Designing a minibinder against a DUF4252 domain

A tryptophan in a target loop is the most distinctive residue of this site on a DUF4252 domain-containing protein. Nearby strands offer hydrophobic side chains, with charged residues around them. The structures here are models, so every binding effect drawn from them is a prediction rather than a measurement.

Target sequence: MKKLLLLLFLIPASLLASGKKTPPAAVSFHMEGSAAEAPKFARKVNTLAGERYFRKVPEISSKDIVAFSPFPASDDRTYGIVFKLNPQASRRLQAATTMNTDKLLLALVNGQALGVVRIDKPVTDGLLVIWSGVQLKEIKLYDQIAPRIGEDQKAWKKRLKEEKKKK

Starting binder, 76 residues: MNEKYEKEFEEFEKVLKKKGISHHEALGIAMDIYEKLAKEADPDEKDYEDKMLVFGDMLKLLEKSGEFADYRFRVR

Modelled complex:
Amino acid sequence: MKKLLLLLFLIPASLLASGKKTPPAAVSFHMEGSAAEAPKFARKVNTLAGERYFRKVPEISSKDIVAFSPFPASDDRTYGIVFKLNPQASRRLQAATTMNTDKLLLALVNGQALGVVRIDKPVTDGLLVIWSGVQLKEIKLYDQIAPRIGEDQKAWKKRLKEEKKKK
Amino acid sequence: MNEKYEKEFEEFEKVLKKKGISHHEALGIAMDIYEKLAKEADPDEKDYEDKMLVFGDMLKLLEKSGEFADYRFRVR
């Protein structure tokens, strides 16, 4: 069995479970703000680009995600992940990125900052990327909230039910 | 390199050579290529792996060719 098979066929083993519950696997994307907004509306974060401030209210959160796709990150130790957004969130993101060109967008996963990207142009296709630092356990949690890209809703629900049986 | 989907990778390579394309625009095209493959997927585990690998290869190429900074930091 290859390691990549574990990624594709690992049924999420999340003990955070199931039923009607929203999984606590949070992802959120936060627009860069200013020091003047801190500490009430923004939080200071030390980045490789220096000390920056990110707004506490996210632009995008887990509820906005309709599909995702993990990929092997270039560090050969972690995963990146692409998120596809619903149409309303996509329009909101486009507006936000249009107004905030050259600012940073911070990705939090379960409260941990995994990376930032710089906004070079407005985002018009409803896609957001975390390029690395995602662990297999987080991918399993995302399987609780959305199908993989290309996976229909029925196939996704069937795969989740099979995962529950293996617990 | 995944030989099964070499045409799709080569298609993406040509995209990255277009003058004036942004990295986010190129990301969107990589996603369109992958999504088309994923929707036509044979449910075979091997085929899904091959599609995931070519997607990873396209994104690695995009990351190397770009000004995308993958900033890592610690939050305390």

The binder meets the site with its second and third helices and its C-terminal tail. Each variant makes substitutions in the baseline, the best binder so far, and is compared with it.

Problem: In the binder's tail, Arg72 grazes the target's Ser132, and Val75 rests on its Ala113. What do R72P and V75F do?

Solution: Predicted affinity hardly moves, and the baseline stays. Pro72 lies on the target's Leu48, while Phe75 spreads over its Val45, Asn46, Thr47, Ala113 and Gly115. Touching more surface does not guarantee a gain.

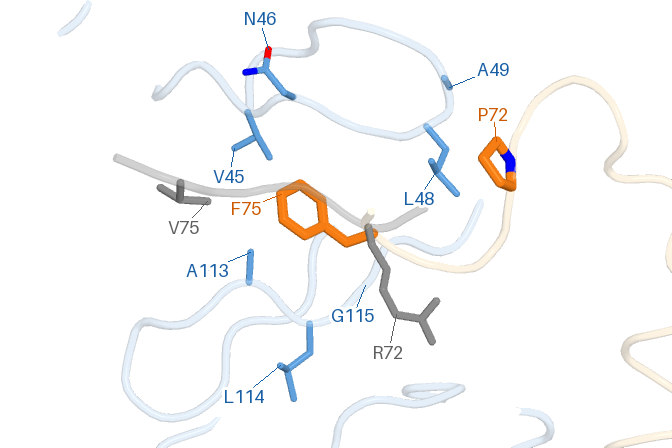
R72P and V75F near target Val45, Leu48 and Ala113, with old side chains gray, new ones orange and target residues blue. Throughout, dashed lines are the polar contacts of just the one model drawn; the discussion ignores those that don't recur across predictions.

Problem: The binder's Tyr71 brushes the target's Val116, and its Phe73 packs against that valine. How does a variant with Y71H and F73I fare?

Solution: It matches the baseline in predicted affinity and is set aside. His71 hydrogen-bonds to the target's Arg118, and Ile73 contacts its Leu48, Ala49 and Val116. The new contacts may simply offset the old.

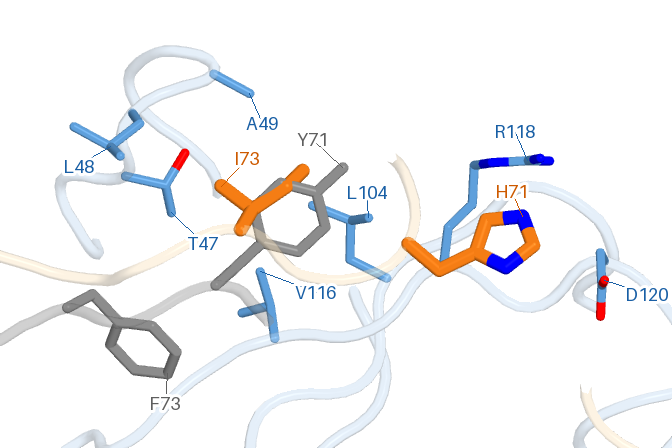
Y71H and F73I beside target Leu48, Val116 and Arg118.

Problem: On the third helix, Glu49 touches the target's Leu5, Leu59 sits against its Phe71, and Lys60 forms a salt bridge with its Asp76. What follows from E49D, L59I and K60Q?

Solution: Predicted affinity decreases, and no reliable binding mode emerges. Neutral glutamine cannot keep the salt bridge, and β-branched isoleucine suits a helix less well than leucine. Either could contribute.

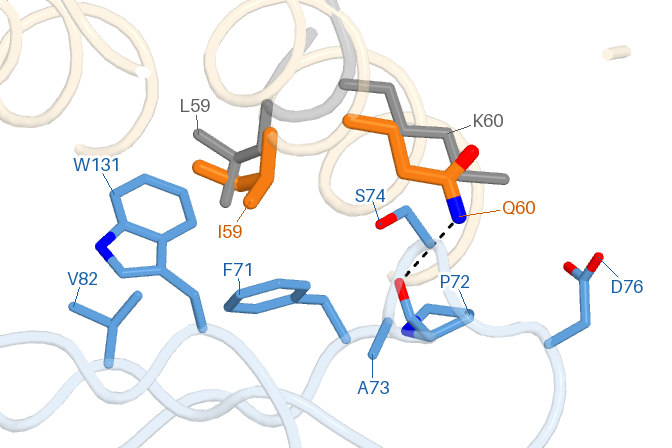
L59I and K60Q near target Phe71 and Asp76.

Problem: The binder's Glu25 has no lasting target contact, and its Val75 still rests on the target's Ala113. What about E25D with V75L?

Solution: Predicted affinity increases, making this variant the baseline. The binder shifts, Asp25 forms a salt bridge with the target's Lys121, and Leu75 settles on its Gly115 and Val116. Charge pairing and a better hydrophobic fit are both plausible causes.

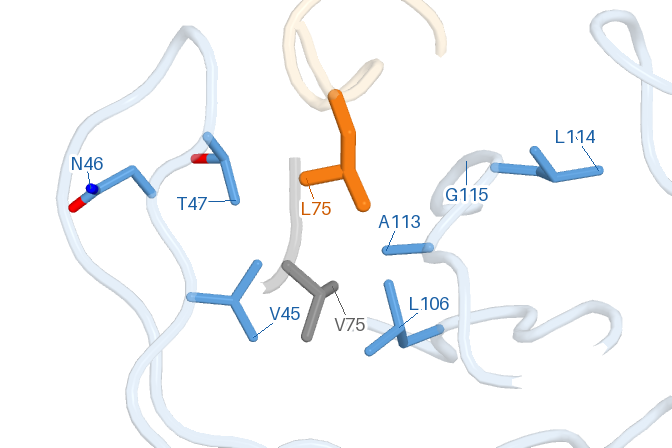
V75L beside target Ala113, Leu114 and Gly115.

Problem: The binder's Ala38 skims the target's Ile149 and Gly150, and its Arg74 skims Val116. How do A38E and R74Q affect binding?

Solution: A large decrease in predicted affinity follows, with no dependable pose. Both substitutions make the binder more negative, and Glu38 might be repelled by the target's Glu151, but the sparse original contacts explain little.

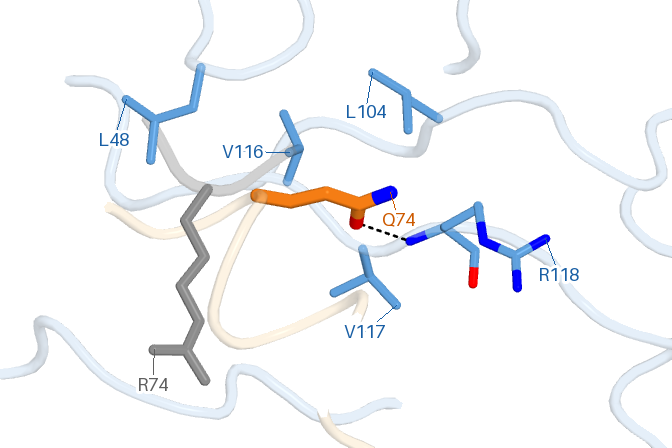
R74Q near target Leu48 and Val116.

Problem: The binder's His24 packs on the target's Val123 and Leu127 and hydrogen-bonds to its Asp125. Arg72 lightly touches the target's Leu48 and Ala49. What happens with H24Y and R72V?

Solution: Predicted affinity decreases sharply, and the binder cannot be placed with confidence. Tyrosine may be too bulky for the histidine's place, although Val72 could share the blame.

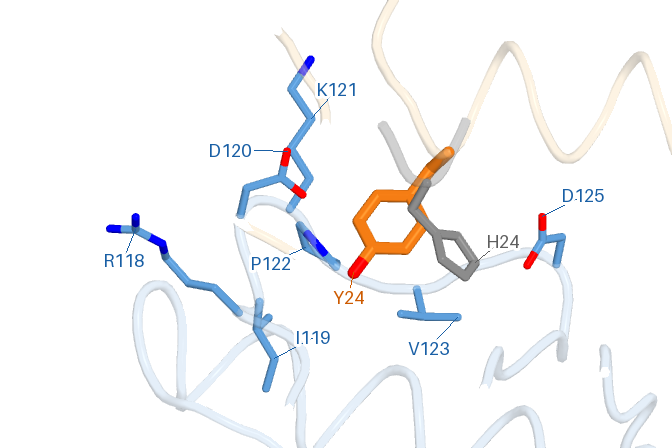
H24Y near target Lys121, Val123 and Asp125.

Problem: His24 has those same contacts, and the binder's Leu59 leans on the target's Phe71. What do H24Q and L59M bring?

Solution: They bring an increase in predicted affinity and are carried forward. Gln24 keeps the target's Val123 contact and Asp125 hydrogen bond. Met59 reaches both Phe71 and Trp131 on the target, so its flexible, unbranched chain may fit better between the rings.

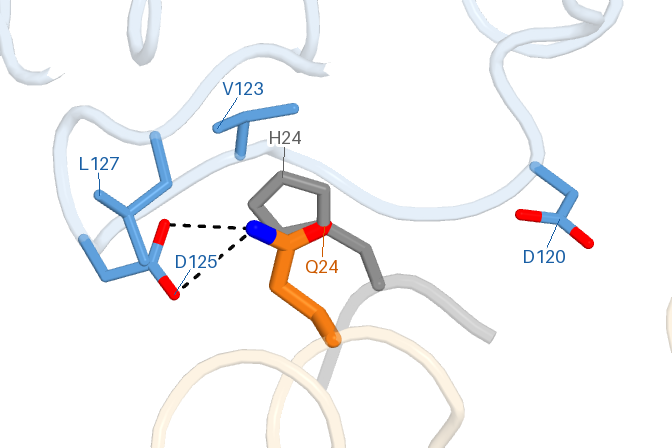
H24Q beside target Val123, Asp125 and Leu127.

Problem: Ala38 still skims the target's Ile149 and Gly150. The binder's Arg74 now packs on the target's Leu48 and pairs with its backbone, while Arg76 grazes Asn46. Where do A38R, R74E and R76L lead?

Solution: Predicted affinity increases, and all three join the baseline. In a shifted pose, Arg38 hydrogen-bonds to the backbone of the target's Ile149, Glu74 pairs backbones with its Val116, and Leu76 covers its Thr47 and Ala113. Arginine's reach and leucine's hydrophobicity probably suit these spots, though their effects cannot be separated.

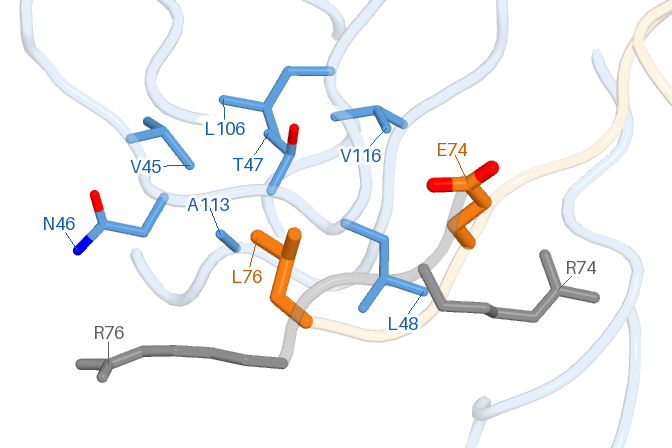
R74E and R76L near target Thr47, Ala113 and Val116.

Problem: The binder's Lys39 just reaches the target's Gly150, and its Met52 lies on Pro70. What comes of K39G and M52F?

Solution: Predicted affinity is essentially unchanged, so neither is kept. Gly39 makes no stable contact, while Phe52 meets the target's Pro70, Phe71, Pro72 and Tyr79. The binder's Gln24 loses backbone hydrogen bonds to the target, perhaps cancelling any benefit.

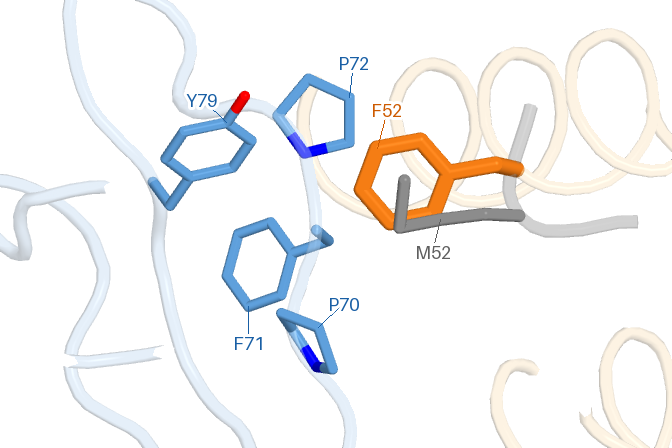
M52F beside target Pro70, Phe71, Pro72 and Tyr79.

Problem: The binder's His23 brushes the target's Trp131, and Phe55 packs against the target's Phe71 and Val82. Glu63 lies on that tryptophan and hydrogen-bonds to the target's Ser74. What do H23M, F55H and E63H do?

Solution: Predicted affinity decreases steeply, leaving no trustworthy pose. A polar ring in the hydrophobic patch and a lost serine hydrogen bond are both possible reasons.

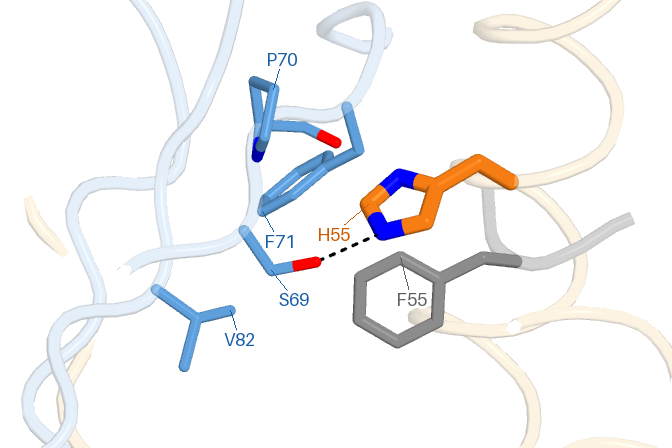
F55H near target Phe71 and Val82.

Problem: With Glu63 contacting the target's Ser74 and Trp131, and Phe73 its Val116, how do E63H and F73I compare with the baseline?

Solution: The pair decreases predicted affinity. Ile73 packs on the target's Thr47, Leu104 and Val116, while His63 keeps Trp131 but loses Ser74. Since F73I appeared earlier without a penalty, His63 is the likelier cause.

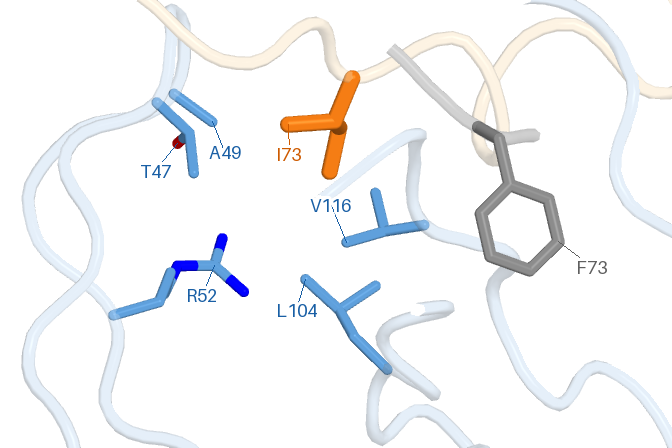
F73I beside target Thr47, Leu104 and Val116.

Problem: The binder's Leu62 rests on the target's Trp131, and Phe73 on its Val116. What is the result of L62I with F73I?

Solution: This time predicted affinity increases, and the variant becomes the baseline. Ile62 stays on the tryptophan, and Ile73 adds backbone pairing to its packing on Val116. The binder's His23 also gains a hydrogen bond to the target's Asp120. Isoleucine favors extended backbones and may help the tail lie along the strand, but its benefit seems to depend on context.

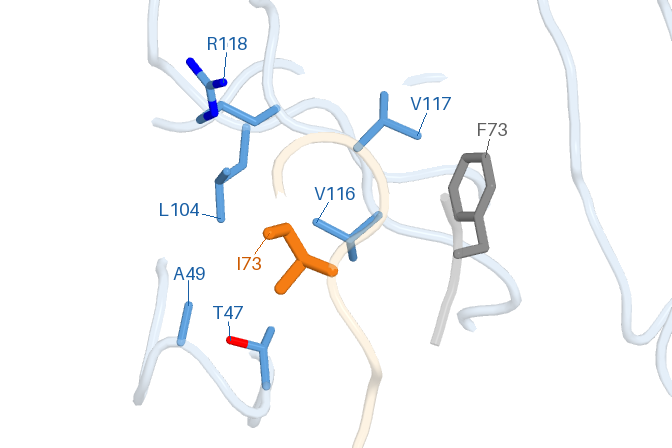
F73I near target Val116, Val117 and Arg118.

Problem: The binder's Lys51 has no regular target partner. Phe55 still meets the target's Phe71 and Val82, and Glu63 its Ser74 and Trp131. What about K51L, F55H and E63H?

Solution: Predicted affinity decreases. Leu51 finds no partner either, and His63 again lacks the serine bond. His55 hydrogen-bonds to the target's Ser69 and Pro70 backbone but leaves Val82, so polar contacts may be poor compensation for hydrophobic packing.

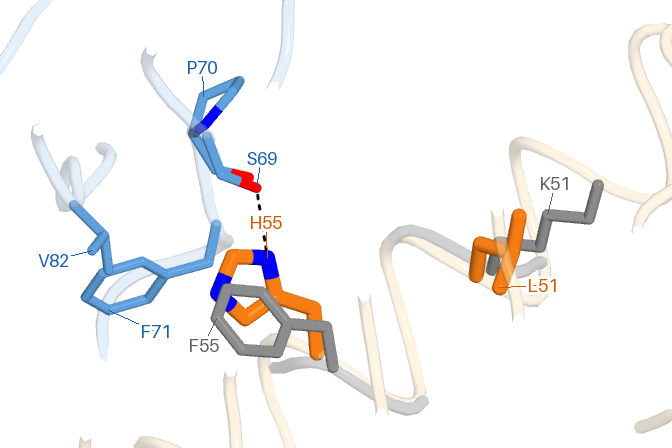
K51L and F55H, shown with target Ser69, Phe71 and Val82.

Problem: The binder's Met31 contacts the target's Val82, Leu127 and Ile149. Arg72 now lies on the target's Trp131 and hydrogen-bonds to its Ser132. How do M31I and R72I fare?

Solution: No clear change in predicted affinity appears, and the baseline stands. Ile31 gives up Ile149, and Ile72 gives up Ser132. Both keep their other hydrophobic contacts, which may be enough.

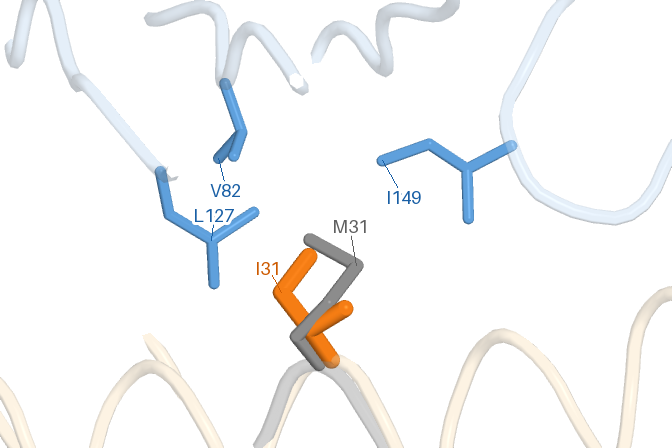
M31I beside target Val82, Leu127 and Ile149.

Problem: The binder's Tyr71 packs on the target's Val117 and Arg118 and pairs with the latter's backbone. Glu63 holds the target's Ser74 and Trp131. What follows from E63H and Y71Q?

Solution: The variant shows a decrease in predicted affinity. Gln71 keeps the backbone pairing but loses the packing, and His63 again misses Ser74. Both losses may count.

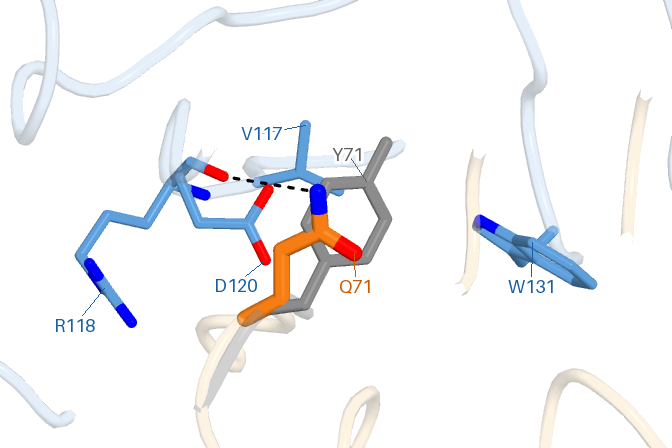
Y71Q near target Val117 and Arg118.

Problem: The binder's Lys36 makes no consistent target contact, while Tyr71 covers the target's Val117 and Arg118. What do K36R and Y71Q do?

Solution: Predicted affinity decreases greatly. Arg36 has no steady partner. Gln71 touches Val117 and bonds to the Arg118 backbone but no longer packs on that arginine, and the binder's Glu35 loses its salt bridge to the target's Lys84. Losing the ring probably hurts, though these contacts hardly explain so large a drop.

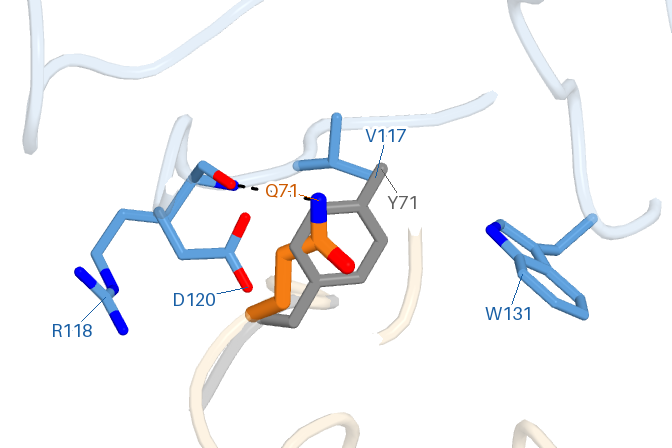
Y71Q beside target Val117, Arg118 and Asp120.

Problem: The binder's Gly28 grazes the target's Asp125 and Leu127, and Leu53 grazes its Pro72. Arg72 of the binder holds the target's Trp131 and Ser132. What happens with G28L, L53Q and R72S?

Solution: Together they decrease predicted affinity. Leu28 presses on Asp125, Gln53 remains marginal, and Ser72 scarcely reaches the tryptophan. The binder's Asp25 also loses its salt bridge. A hydrophobic group against an acid, or too short a side chain at 72, could be responsible.

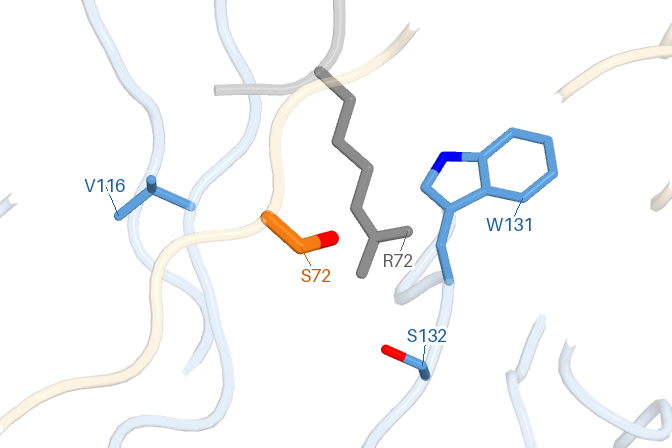
R72S near target Val116, Trp131 and Ser132.

The best design overall carries H24Q, E25D, A38R, L59M, L62I, F73I, R74E, V75L and R76L. Its modeled interface is confident, and its predicted affinity is far above that of the start.

Final binder: MNEKYEKEFEEFEKVLKKKGISHQDALGIAMDIYEKLRKEADPDEKDYEDKMLVFGDMMKLIEKSGEFADYRIELL

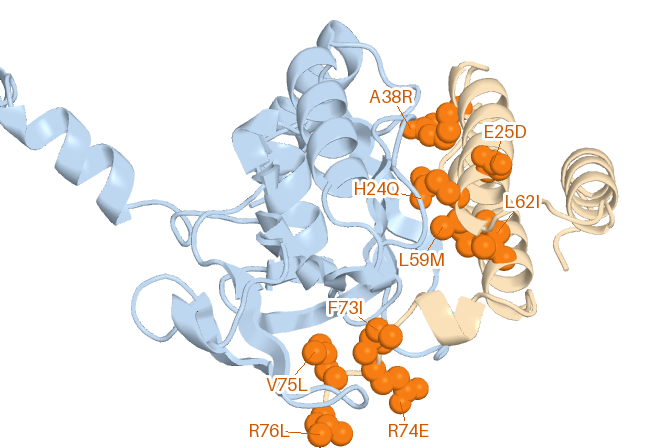
The final complex, with the target pale blue, the binder pale orange and the substituted side chains as orange spheres.

The predictions favor a hydrophobic center, with binder Leu27, Met31, Phe55, Met59 and Ile62 covering the target's Phe71, Val82, Leu127, Val129 and Trp131. Around it they favor matched polar partners: binder Gln24 with target Asp125, Asp25 with Lys121, Glu35 with Lys84, Arg38 with the Ile149 backbone, Lys60 with Asp76, and Glu63 with Ser74. The tail does best pairing backbones with the target's Asn46, Leu48, Val116 and Arg118, with a ring at binder position 71 and aliphatic side chains at 73, 75 and 76.

The predictions disfavor variants with histidine at binder positions 55 or 63, glutamine at 71, tyrosine at 24 or glutamate at 38, though each was tested only alongside other substitutions. Variants with phenylalanine at 52 or 75 reach more of the target without a predicted gain.